How does a small helical protein grip a surface that mixes oily side chains with charges of both signs? This site on an endonuclease offers aromatic rings, acidic and basic groups, and an exposed loop. Burying nonpolar surface generally pays, but a polar group stripped of water needs a new partner.

The target sequence is MGANPRTKGQTGEREICKFFNDIYEEVYAALGMTYPEKPIAQRNQNQSAVGGCDITNTCFYAVEVKRQEQLSINTWWAQCVKSALEADKFPVLMYRQNKKPWRVVLYMNPIMLFADEAKHHPEDPPRCEISLEDFRIIFKSHAYEYIKRNGHA

The starting minibinder, 63 residues long, is MTKLEKIYNKVEKVLDKEAKKLSPEEFMFLISIKAYAEAGDEEMVDYLMETYRFERLKKAIKV

Modelled complex:
Amino acid sequence: MGANPRTKGQTGEREICKFFNDIYEEVYAALGMTYPEKPIAQRNQNQSAVGGCDITNTCFYAVEVKRQEQLSINTWWAQCVKSALEADKFPVLMYRQNKKPWRVVLYMNPIMLFADEAKHHPEDPPRCEISLEDFRIIFKSHAYEYIKRNGHA
Amino acid sequence: MTKLEKIYNKVEKVLDKEAKKLSPEEFMFLISIKAYAEAGDEEMVDYLMETYRFERLKKAIKV
């Protein structure tokens, strides 16, 4: 029996938690910090939590995870942007279909410049889609600086 | 010290002092400037300084 949509979504979130936690292991080692016993990034099981993100402890990113076959990227992105705005974080949408790699949708802000700080929300900034591997490169750099200064993810 | 090295050091000081008070946009701006300064990419540093309005931060890191 194949996984139902709820189980597939939970498995997708666990894959993404592993992605973040593998990066955190590297970052904590690079900073000479003691890595905690419990995973830093975890599935957010509190639906009423401030921020509304699917994954906890992801620095200044608000992460949404979609693990399903039928794509609704524009709808998902709008939801992600709204949640990120409420949390005062950058939106990141991660989605995957069966037998395909993860894809990551985010603002071009880390590489592309906004002309004006007031234009980072919500109708003005361009978005892009990248591989999870390319996001790993970007996120590891951001996580290093964030954890160095804040002492936590 | 070169211009880029001075900018790098000023960005480090601002991050060490103020990181917890910065918006995500301000934080991203500073770590982007730092990364390009470290890479020796004066064109990108100048572009970021021209494009973003964060005037207080720009004044704090300008040489």
């Amino acid at each position: 029996m194949g996984a139902n949509p709820r189980t597939k979504g939970q498995t997708g979130e666990r894959e993404i938690c592993k992605f973040f936690n593998d990066i955190y292991e590297e970052v904590y080692a690079a900073l000479g910090m003691t890595y905690p016993e419990k995973p830093i990034a975890q599935r957010n099981q509190n639906q009423s939590a401030v921020g509304g993100c699917d994954i906890t402890n992801t620095c200044f990113y608000a992460v949404e995870v979609k693990r399903q076959e039928q794509l609704s990227i524009n709808t998902w992105w709008a939801q992600c942007v709204k949640s990120a705005l409420e949390a005062d974080k950058f939106p990141v949408l991660m989605y995957r279909q069966n037998k395909k790699p993860w894809r990551v949708v985010l603002y071009m802000n880390p590489i592309m410049l906004f002309a004006d700080e007031a234009k980072h929300h919500p109708e003005d900034p361009p978005r892009c889609e990248i591989s999870l591997e390319d996001f790993r490169i970007i996120f590891k750099s951001h996580a290093y600086e964030y954890i160095k200064r804040n002492g936590h993810a | 010290m070169t211009k880029l090295e001075k900018i790098y050091n000023k960005v480090e000081k601002v991050l060490d002092k103020e990181a917890k008070k910065l918006s995500p946009e301000e934080f991203m701006f500073l770590i982007s400037i730092k990364a390009y300064a470290e890479a020796g990419d004066e064109e990108m540093v100048d572009y970021l300084m021209e494009t973003y309005r964060f005037e207080r931060l720009k004044k704090a890191i300008k040489v």

All structures and effects described here come from computation, not experiment. Every substitution is in the binder, and each variant is compared with the current lead, initially the starting design.

What does p.Leu15Tyr + p.Lys34Asn + p.Phe54Arg do? Leu15 rests on target Arg149, Lys34 forms a salt bridge with target Glu145, and Phe54 lies against target Glu117.

Result: The variant is predicted to be severely damaging and has no reliable binding arrangement. Losing the salt bridge may contribute, but the three effects cannot be separated.

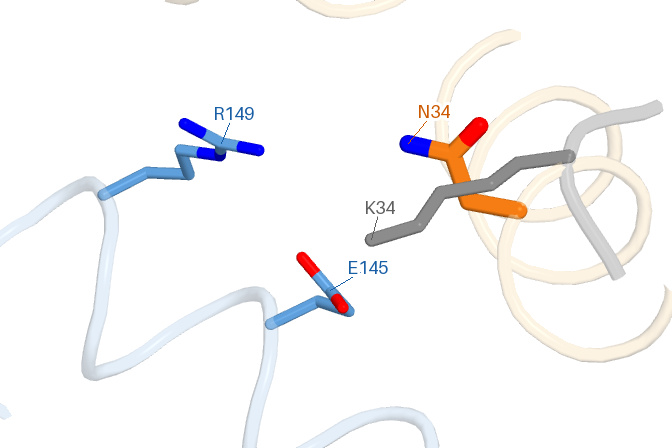
Binder p.Lys34Asn is shown near target Glu145 and Arg149, with the old side chain gray, the new one orange and target residues blue. Dashes in these pictures mark polar contacts in a single prediction; the text counts only contacts that most of the models share.

How does p.Pro24Val + p.Phe27Val + p.Ile31Trp fare in helix 2? On the target, Pro24 meets Asp88 and Phe90; Phe27 meets Phe60, Glu145, Tyr146 and Arg149; and Ile31 meets Phe60, His142 and Glu145.

Result: It greatly underperforms in silico, with no dependable placement. Shrinking one central side chain while enlarging another plausibly spoils the fit.

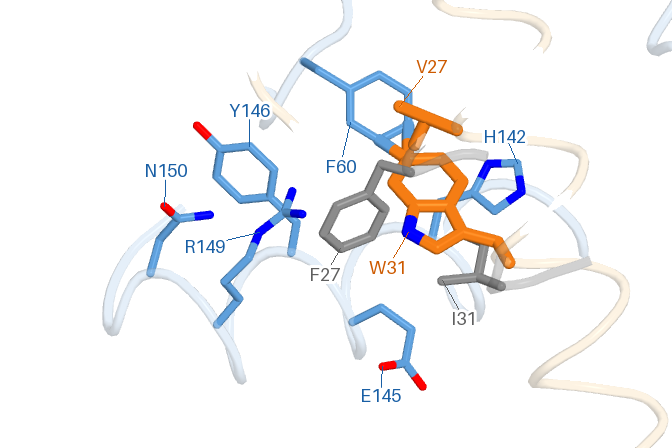
Binder p.Ile31Trp and p.Phe27Val face target Phe60, His142, Glu145 and Tyr146.

What follows from p.Ala19Ile + p.Tyr47Gln + p.Phe54Tyr? Ala19, in helix 1, sits against target Arg149, Tyr47 has no lasting partner, and Phe54 touches target Glu117.

Result: The combination is expected to reduce affinity, and its docking is uncertain. Isoleucine may be too bulky for the space that alanine occupies.

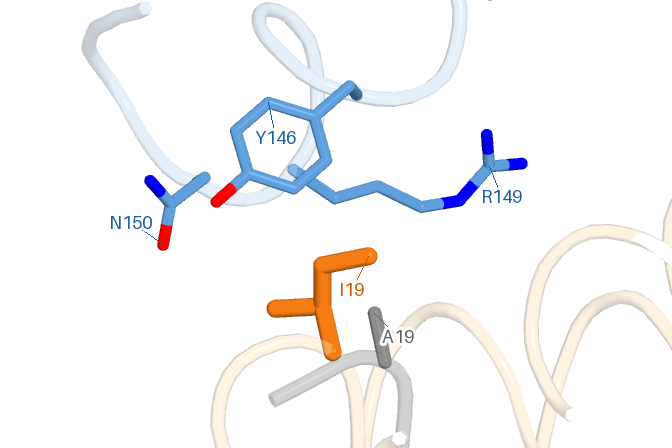
Binder p.Ala19Ile appears beside target Tyr146, Arg149 and Asn150.

What about p.Leu48Arg alone? Leu48, in helix 3, makes no consistent contact with the target.

Result: This is predicted to be advantageous and becomes the current lead. Arg48 finds no stable partner either, and binder Lys34 stops packing against target Glu145, so the contacts do not explain the gain.

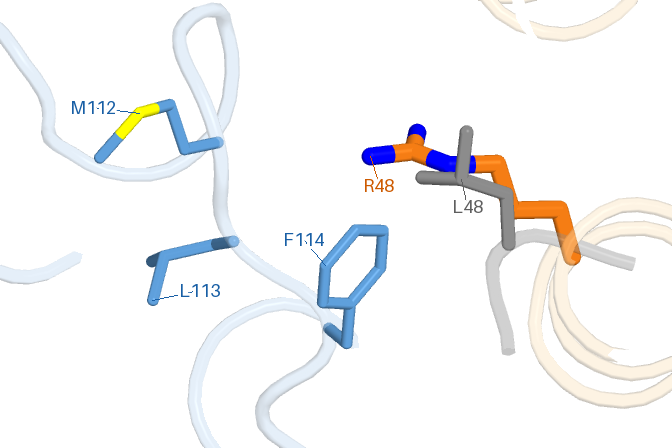
Binder p.Leu48Arg is drawn with target Met112, Leu113 and Phe114.

How does the current lead respond to p.Ala19Gly + p.Arg48Leu + p.Arg56Lys? Ala19 touches target Arg149, while neither binder arginine steadily engages the target.

Result: Affinity is expected to fall sharply. None of the new residues holds a contact. Glycine removes a packing methyl group and tends to loosen helices, which may add to any cost of reverting position 48.

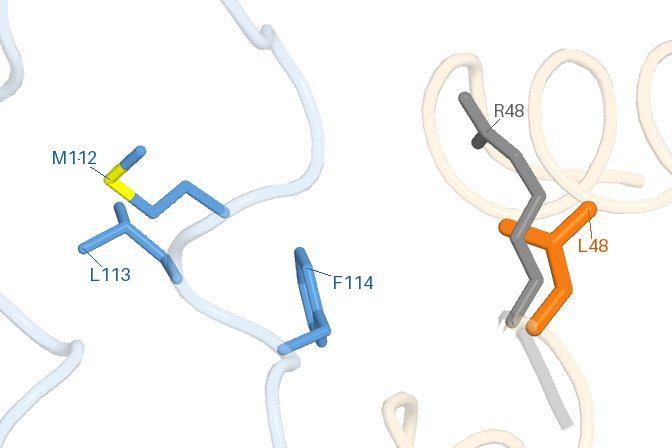
Binder p.Arg48Leu is drawn with target Met112, Leu113 and Phe114.

What happens with p.Met28Thr? Met28 reaches from helix 2 to target Phe60, Phe90, Pro110 and His142.

Result: This single substitution is predicted to be highly damaging, leaving no credible docked arrangement. Short, branched threonine probably cannot fill the largely nonpolar space that flexible methionine reaches.

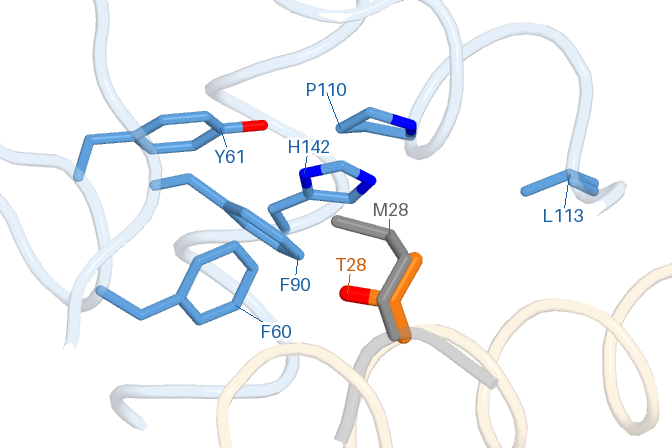
Binder p.Met28Thr sits among target Phe60, Phe90, Pro110 and His142.

Where does p.Ala19Gly + p.Ile33Leu + p.Arg48Leu take the design? Of the original residues, only Ala19 has a regular partner, target Arg149.

Result: The variant underperforms in silico. Gly19 only grazes target Arg149 and Asn150, although binder Lys34 again packs against target Glu145. Both glycine variants also revert position 48, so glycine's own share remains unresolved.

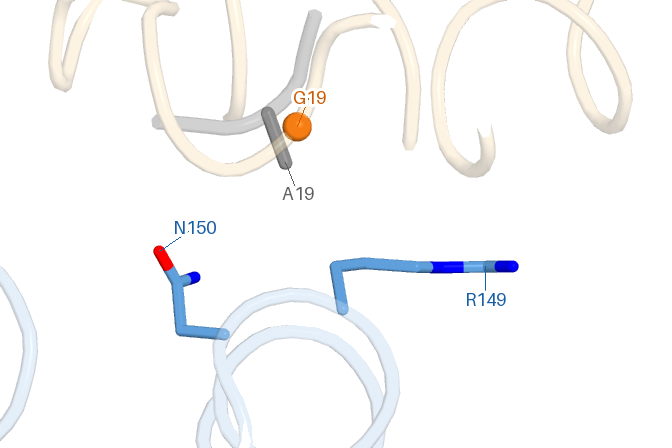
Binder p.Ala19Gly appears beside target Arg149 and Asn150.

What is the effect of p.Val11Ile + p.Glu25Gln + p.Ser32Thr? Val11 and Ser32 lack steady contacts, while Glu25 lies on target Phe90, close to the negative charge of target Asp88.

Result: The set is expected to enhance affinity and joins Arg48 in the current lead. Gln25 keeps the Phe90 contact, Thr32 brushes target Pro110, and binder Lys34 is no longer near target Lys148. Relief of like-charge repulsion is a reasonable explanation, though no substitution is tested alone.

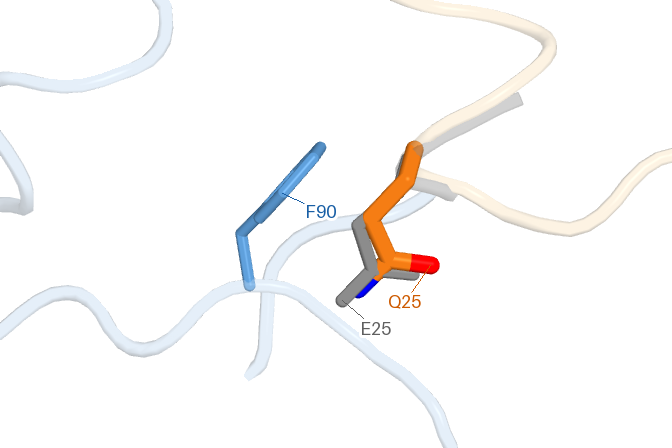
Binder p.Glu25Gln is shown with target Phe90.

How does p.Phe29Arg + p.Arg48Leu + p.Tyr52Phe compare? Phe29 has no settled partner, Arg48 skims target Ile111 and Met112, and Tyr52 skims target Asn109, Met112 and Asp116.

Result: It is predicted to be damaging. The binder shifts, bringing its Leu48 and Tyr36 against target Ile111. Arg29 just reaches target Pro110, and Phe52 holds no contact. The new packing apparently fails to compensate for the altered seating or the missing tyrosine hydroxyl.

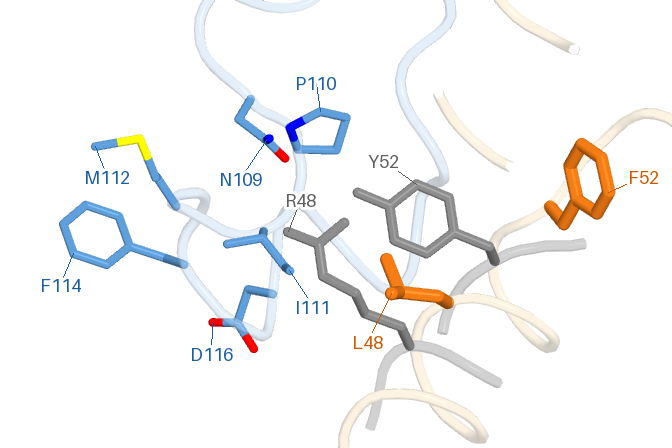
Binder p.Tyr52Phe and p.Arg48Leu appear with target Asn109, Ile111, Met112 and Asp116.

What comes of p.Lys13Asp + p.Ala35Gly + p.Arg56Lys? None of these positions is in sustained contact with the target.

Result: The changes are predicted to be tolerated, with essentially no difference, and are not kept. The replacements also make no lasting contacts, consistent with a neutral outcome.

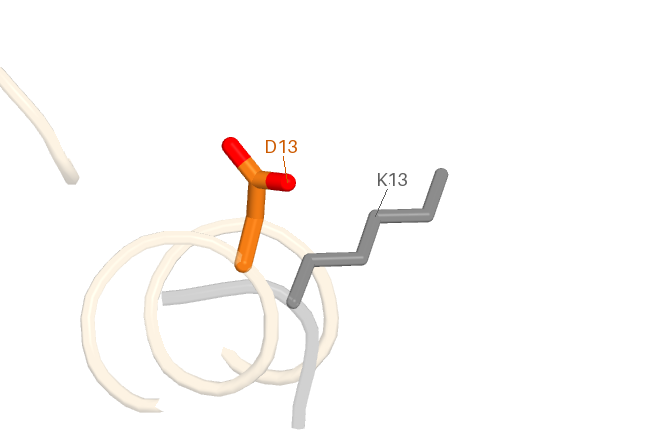
Binder p.Lys13Asp is shown with no target residue close enough to draw.

What does p.Lys20Asn + p.Phe27Ala + p.Thr51Met bring? Lys20 rests on target Asn150, Phe27 spans target Phe60, Glu145, Tyr146 and Arg149, and Thr51 lightly touches target Phe114 and Ala115.

Result: A large reduction in affinity is expected, and the binder cannot be placed reliably. Removing the broad ring at position 27 is the likeliest cause, although it again changes alongside other residues.

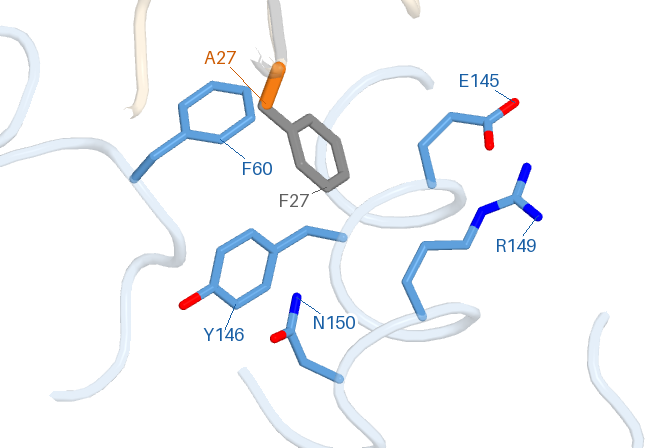
Binder p.Phe27Ala, overlaid on the earlier design's pose, faces target Phe60, Glu145, Tyr146 and Arg149.

And p.Met28Gln + p.Thr51Phe + p.Phe54Asp? Met28 nestles among target Phe60, Phe90, Pro110 and His142, Thr51 grazes target Phe114 and Ala115, and Phe54 now lacks a steady partner.

Result: In silico, this underperforms by a wide margin and yields no trustworthy complex. Glutamine approaches methionine in length, but its polar amide probably suits the aromatic surroundings poorly. The other substitutions may also contribute.

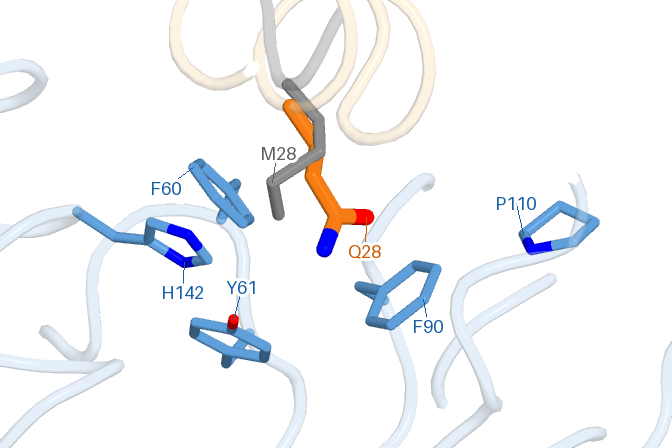
Binder p.Met28Gln sits among target Phe60, Phe90, Pro110 and His142.

How does the design take p.Arg48Thr + p.Tyr52Gln + p.Phe54Ser? Arg48 and Tyr52 make only glancing contacts with the target between Asn109 and Asp116, and Phe54 makes none that persist.

Result: Predicted affinity is about unchanged, and the current lead stays. Thr48 brushes target Ile111, while Gln52 and Ser54 are unengaged. These side chains seem to contribute little in this arrangement.

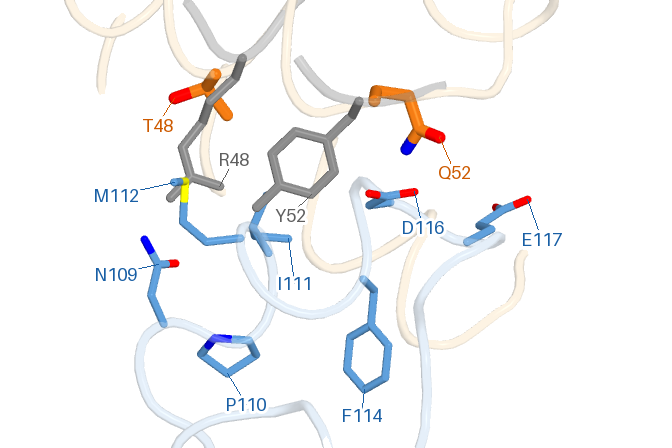
Binder p.Tyr52Gln and p.Arg48Thr appear with target Asn109, Ile111, Met112 and Asp116.

What does the charge reversal p.Glu12Arg do? Glu12, in helix 1, lies near the like charge of target Glu145 and forms salt bridges with target Lys148 and Arg149.

Result: It is expected to reduce affinity greatly, and no convincing placement emerges. Arginine probably turns attraction to the basic pair into repulsion, outweighing any benefit near Glu145.

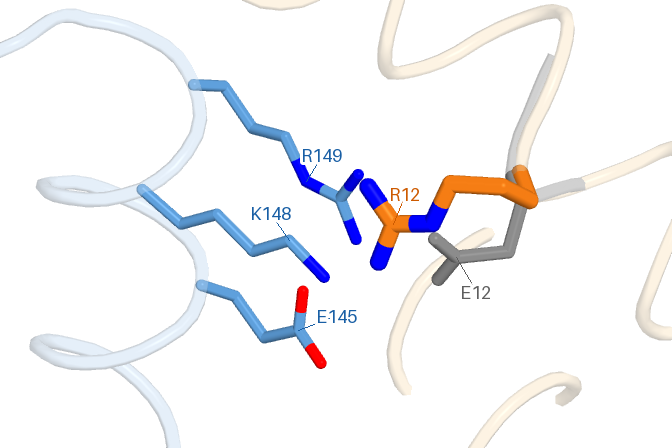
Binder p.Glu12Arg, overlaid on the earlier design's pose, faces target Glu145, Lys148 and Arg149.

How does p.Lys20Glu + p.Ile31Leu + p.Tyr47Leu perform? Lys20 contacts target Asn150, Ile31 contacts target Phe60, His142 and Glu145, and Tyr47 has no regular partner.

Result: The variant is predicted to be strongly damaging. Glu20 scarcely reaches Asn150, Leu47 stays unengaged, and Leu31 retains only Glu145. Leucine matches isoleucine in size, so the lost packing suggests that branching matters, though this substitution is not isolated.

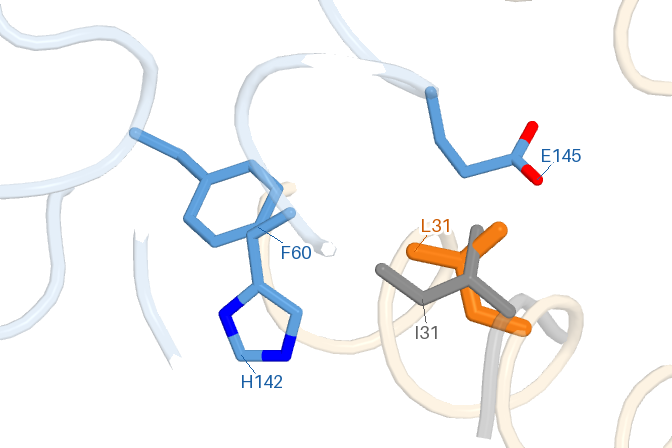
Binder p.Ile31Leu faces target Phe60, His142 and Glu145.

What follows from p.Lys13Asp + p.Arg48Leu + p.Arg56Lys? Lys13 and Arg56 have no lasting partners, and Arg48 skims target Ile111 and Met112.

Result: This greatly outperforms the current lead in silico and takes its place. None of the new residues steadily touches the target. Elsewhere, binder Thr51 gains a backbone-to-backbone hydrogen bond with target Asp116, while binder Tyr52 hydrogen-bonds to target Asn109 and lies against target Phe114. The effect may be indirect, through the seating of the binder loop after helix 3. Each substitution has already appeared in neutral or unfavorable combinations, so none earns the credit alone.

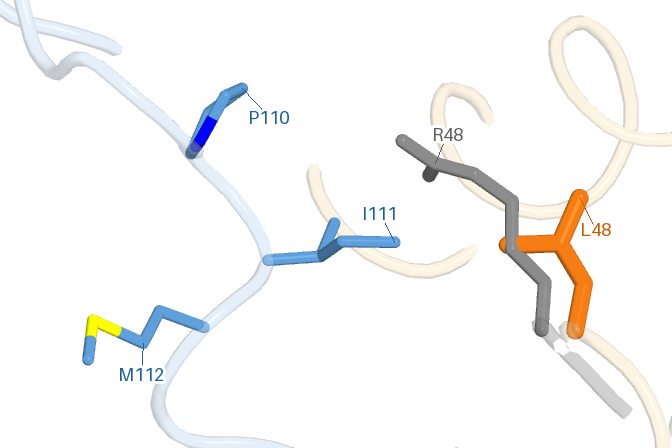
Binder p.Arg48Leu is drawn with target Pro110, Ile111 and Met112.

What happens with p.Ile31Val? In the current lead, Ile31 rests against target His142 and Glu145.

Result: Removing one carbon is predicted to be very damaging. Val31 keeps only Glu145. Binder Phe29 loses target Ile111, and binder Thr51 loses target Ala115 and Asp116, while binder residues 50 to 52 pick up target Ala118 and Lys119. A small packing defect appears to disturb distant parts of the interface.

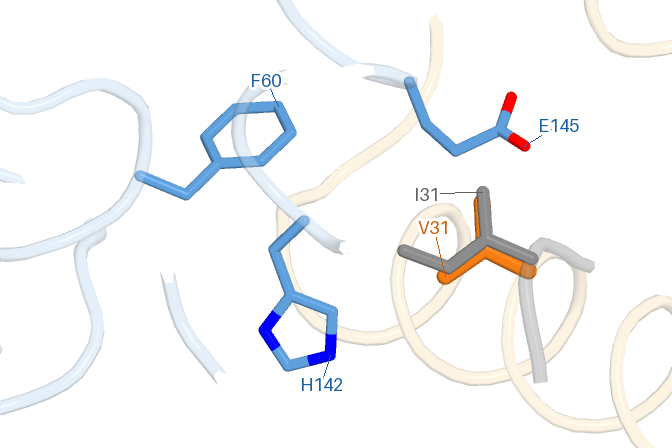
Binder p.Ile31Val faces target Phe60, His142 and Glu145.

What about p.Phe27Met + p.Met28Phe + p.Arg53Ser? Phe27 touches target Phe60, Glu145, Tyr146 and Arg149, and Met28 touches target Phe60, Phe90, Pro110, Ile111 and His142. Arg53 hydrogen-bonds to the target backbone at Leu113, Phe114 and Ala115 and lies along Phe114 and Asp116.

Result: The variant underperforms heavily in silico. Met27 loses Glu145, Phe28 loses Ile111, and Ser53 merely grazes Asp116. Among other rearrangements, binder Gln25 gains a hydrogen bond to target Asp88, but binder Tyr52 loses its bond to target Asn109. Altered packing and the lost arginine network probably both matter.

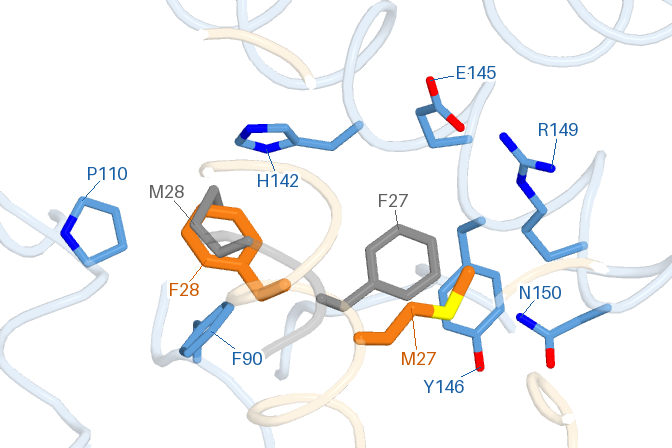
Binder p.Met28Phe and p.Phe27Met appear with target Phe90, Pro110, His142, Tyr146 and Arg149.

The best design overall is p.Val11Ile + p.Lys13Asp + p.Glu25Gln + p.Ser32Thr + p.Arg56Lys, with position 48 back at its original leucine. It far outperforms the starting design in silico, and its interface is predicted with confidence.

Its sequence is MTKLEKIYNKIEDVLDKEAKKLSPQEFMFLITIKAYAEAGDEEMVDYLMETYRFEKLKKAIKV

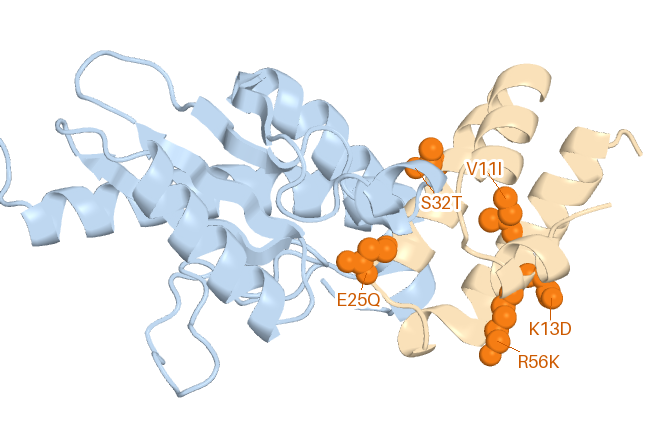
The final complex shows the target in pale blue and the binder in pale orange, with side chains that differ from the start as orange spheres.

What, then, does this target want from a binder? The predictions favor a closely fitted nonpolar face on helix 2: an aromatic Phe27 against target Phe60 and Tyr146, a long, flexible Met28 reaching target Phe60, Phe90 and His142, and Ile31 against target His142 and Glu145.

Around that core, they favor complementary charge. Binder Glu12 and Asp16 pair with target Arg149, Glu12 also with target Lys148, and binder Lys34 with target Glu145. The best design keeps a small Ala19 against target Arg149 and a neutral Gln25 on target Phe90. Its Thr51, Tyr52 and Arg53 supply hydrogen bonds along the target stretch from Asn109 to Asp116, using backbone groups, a hydroxyl-bearing ring and a long basic side chain.

The predictions argue against a positive charge at binder position 12, a short or polar residue at 28, and even modest trimming at 31. With less certainty, because the evidence comes from combined substitutions, they also disfavor leucine at 31, losing the ring at 27, and either glycine or a bulky residue at 19.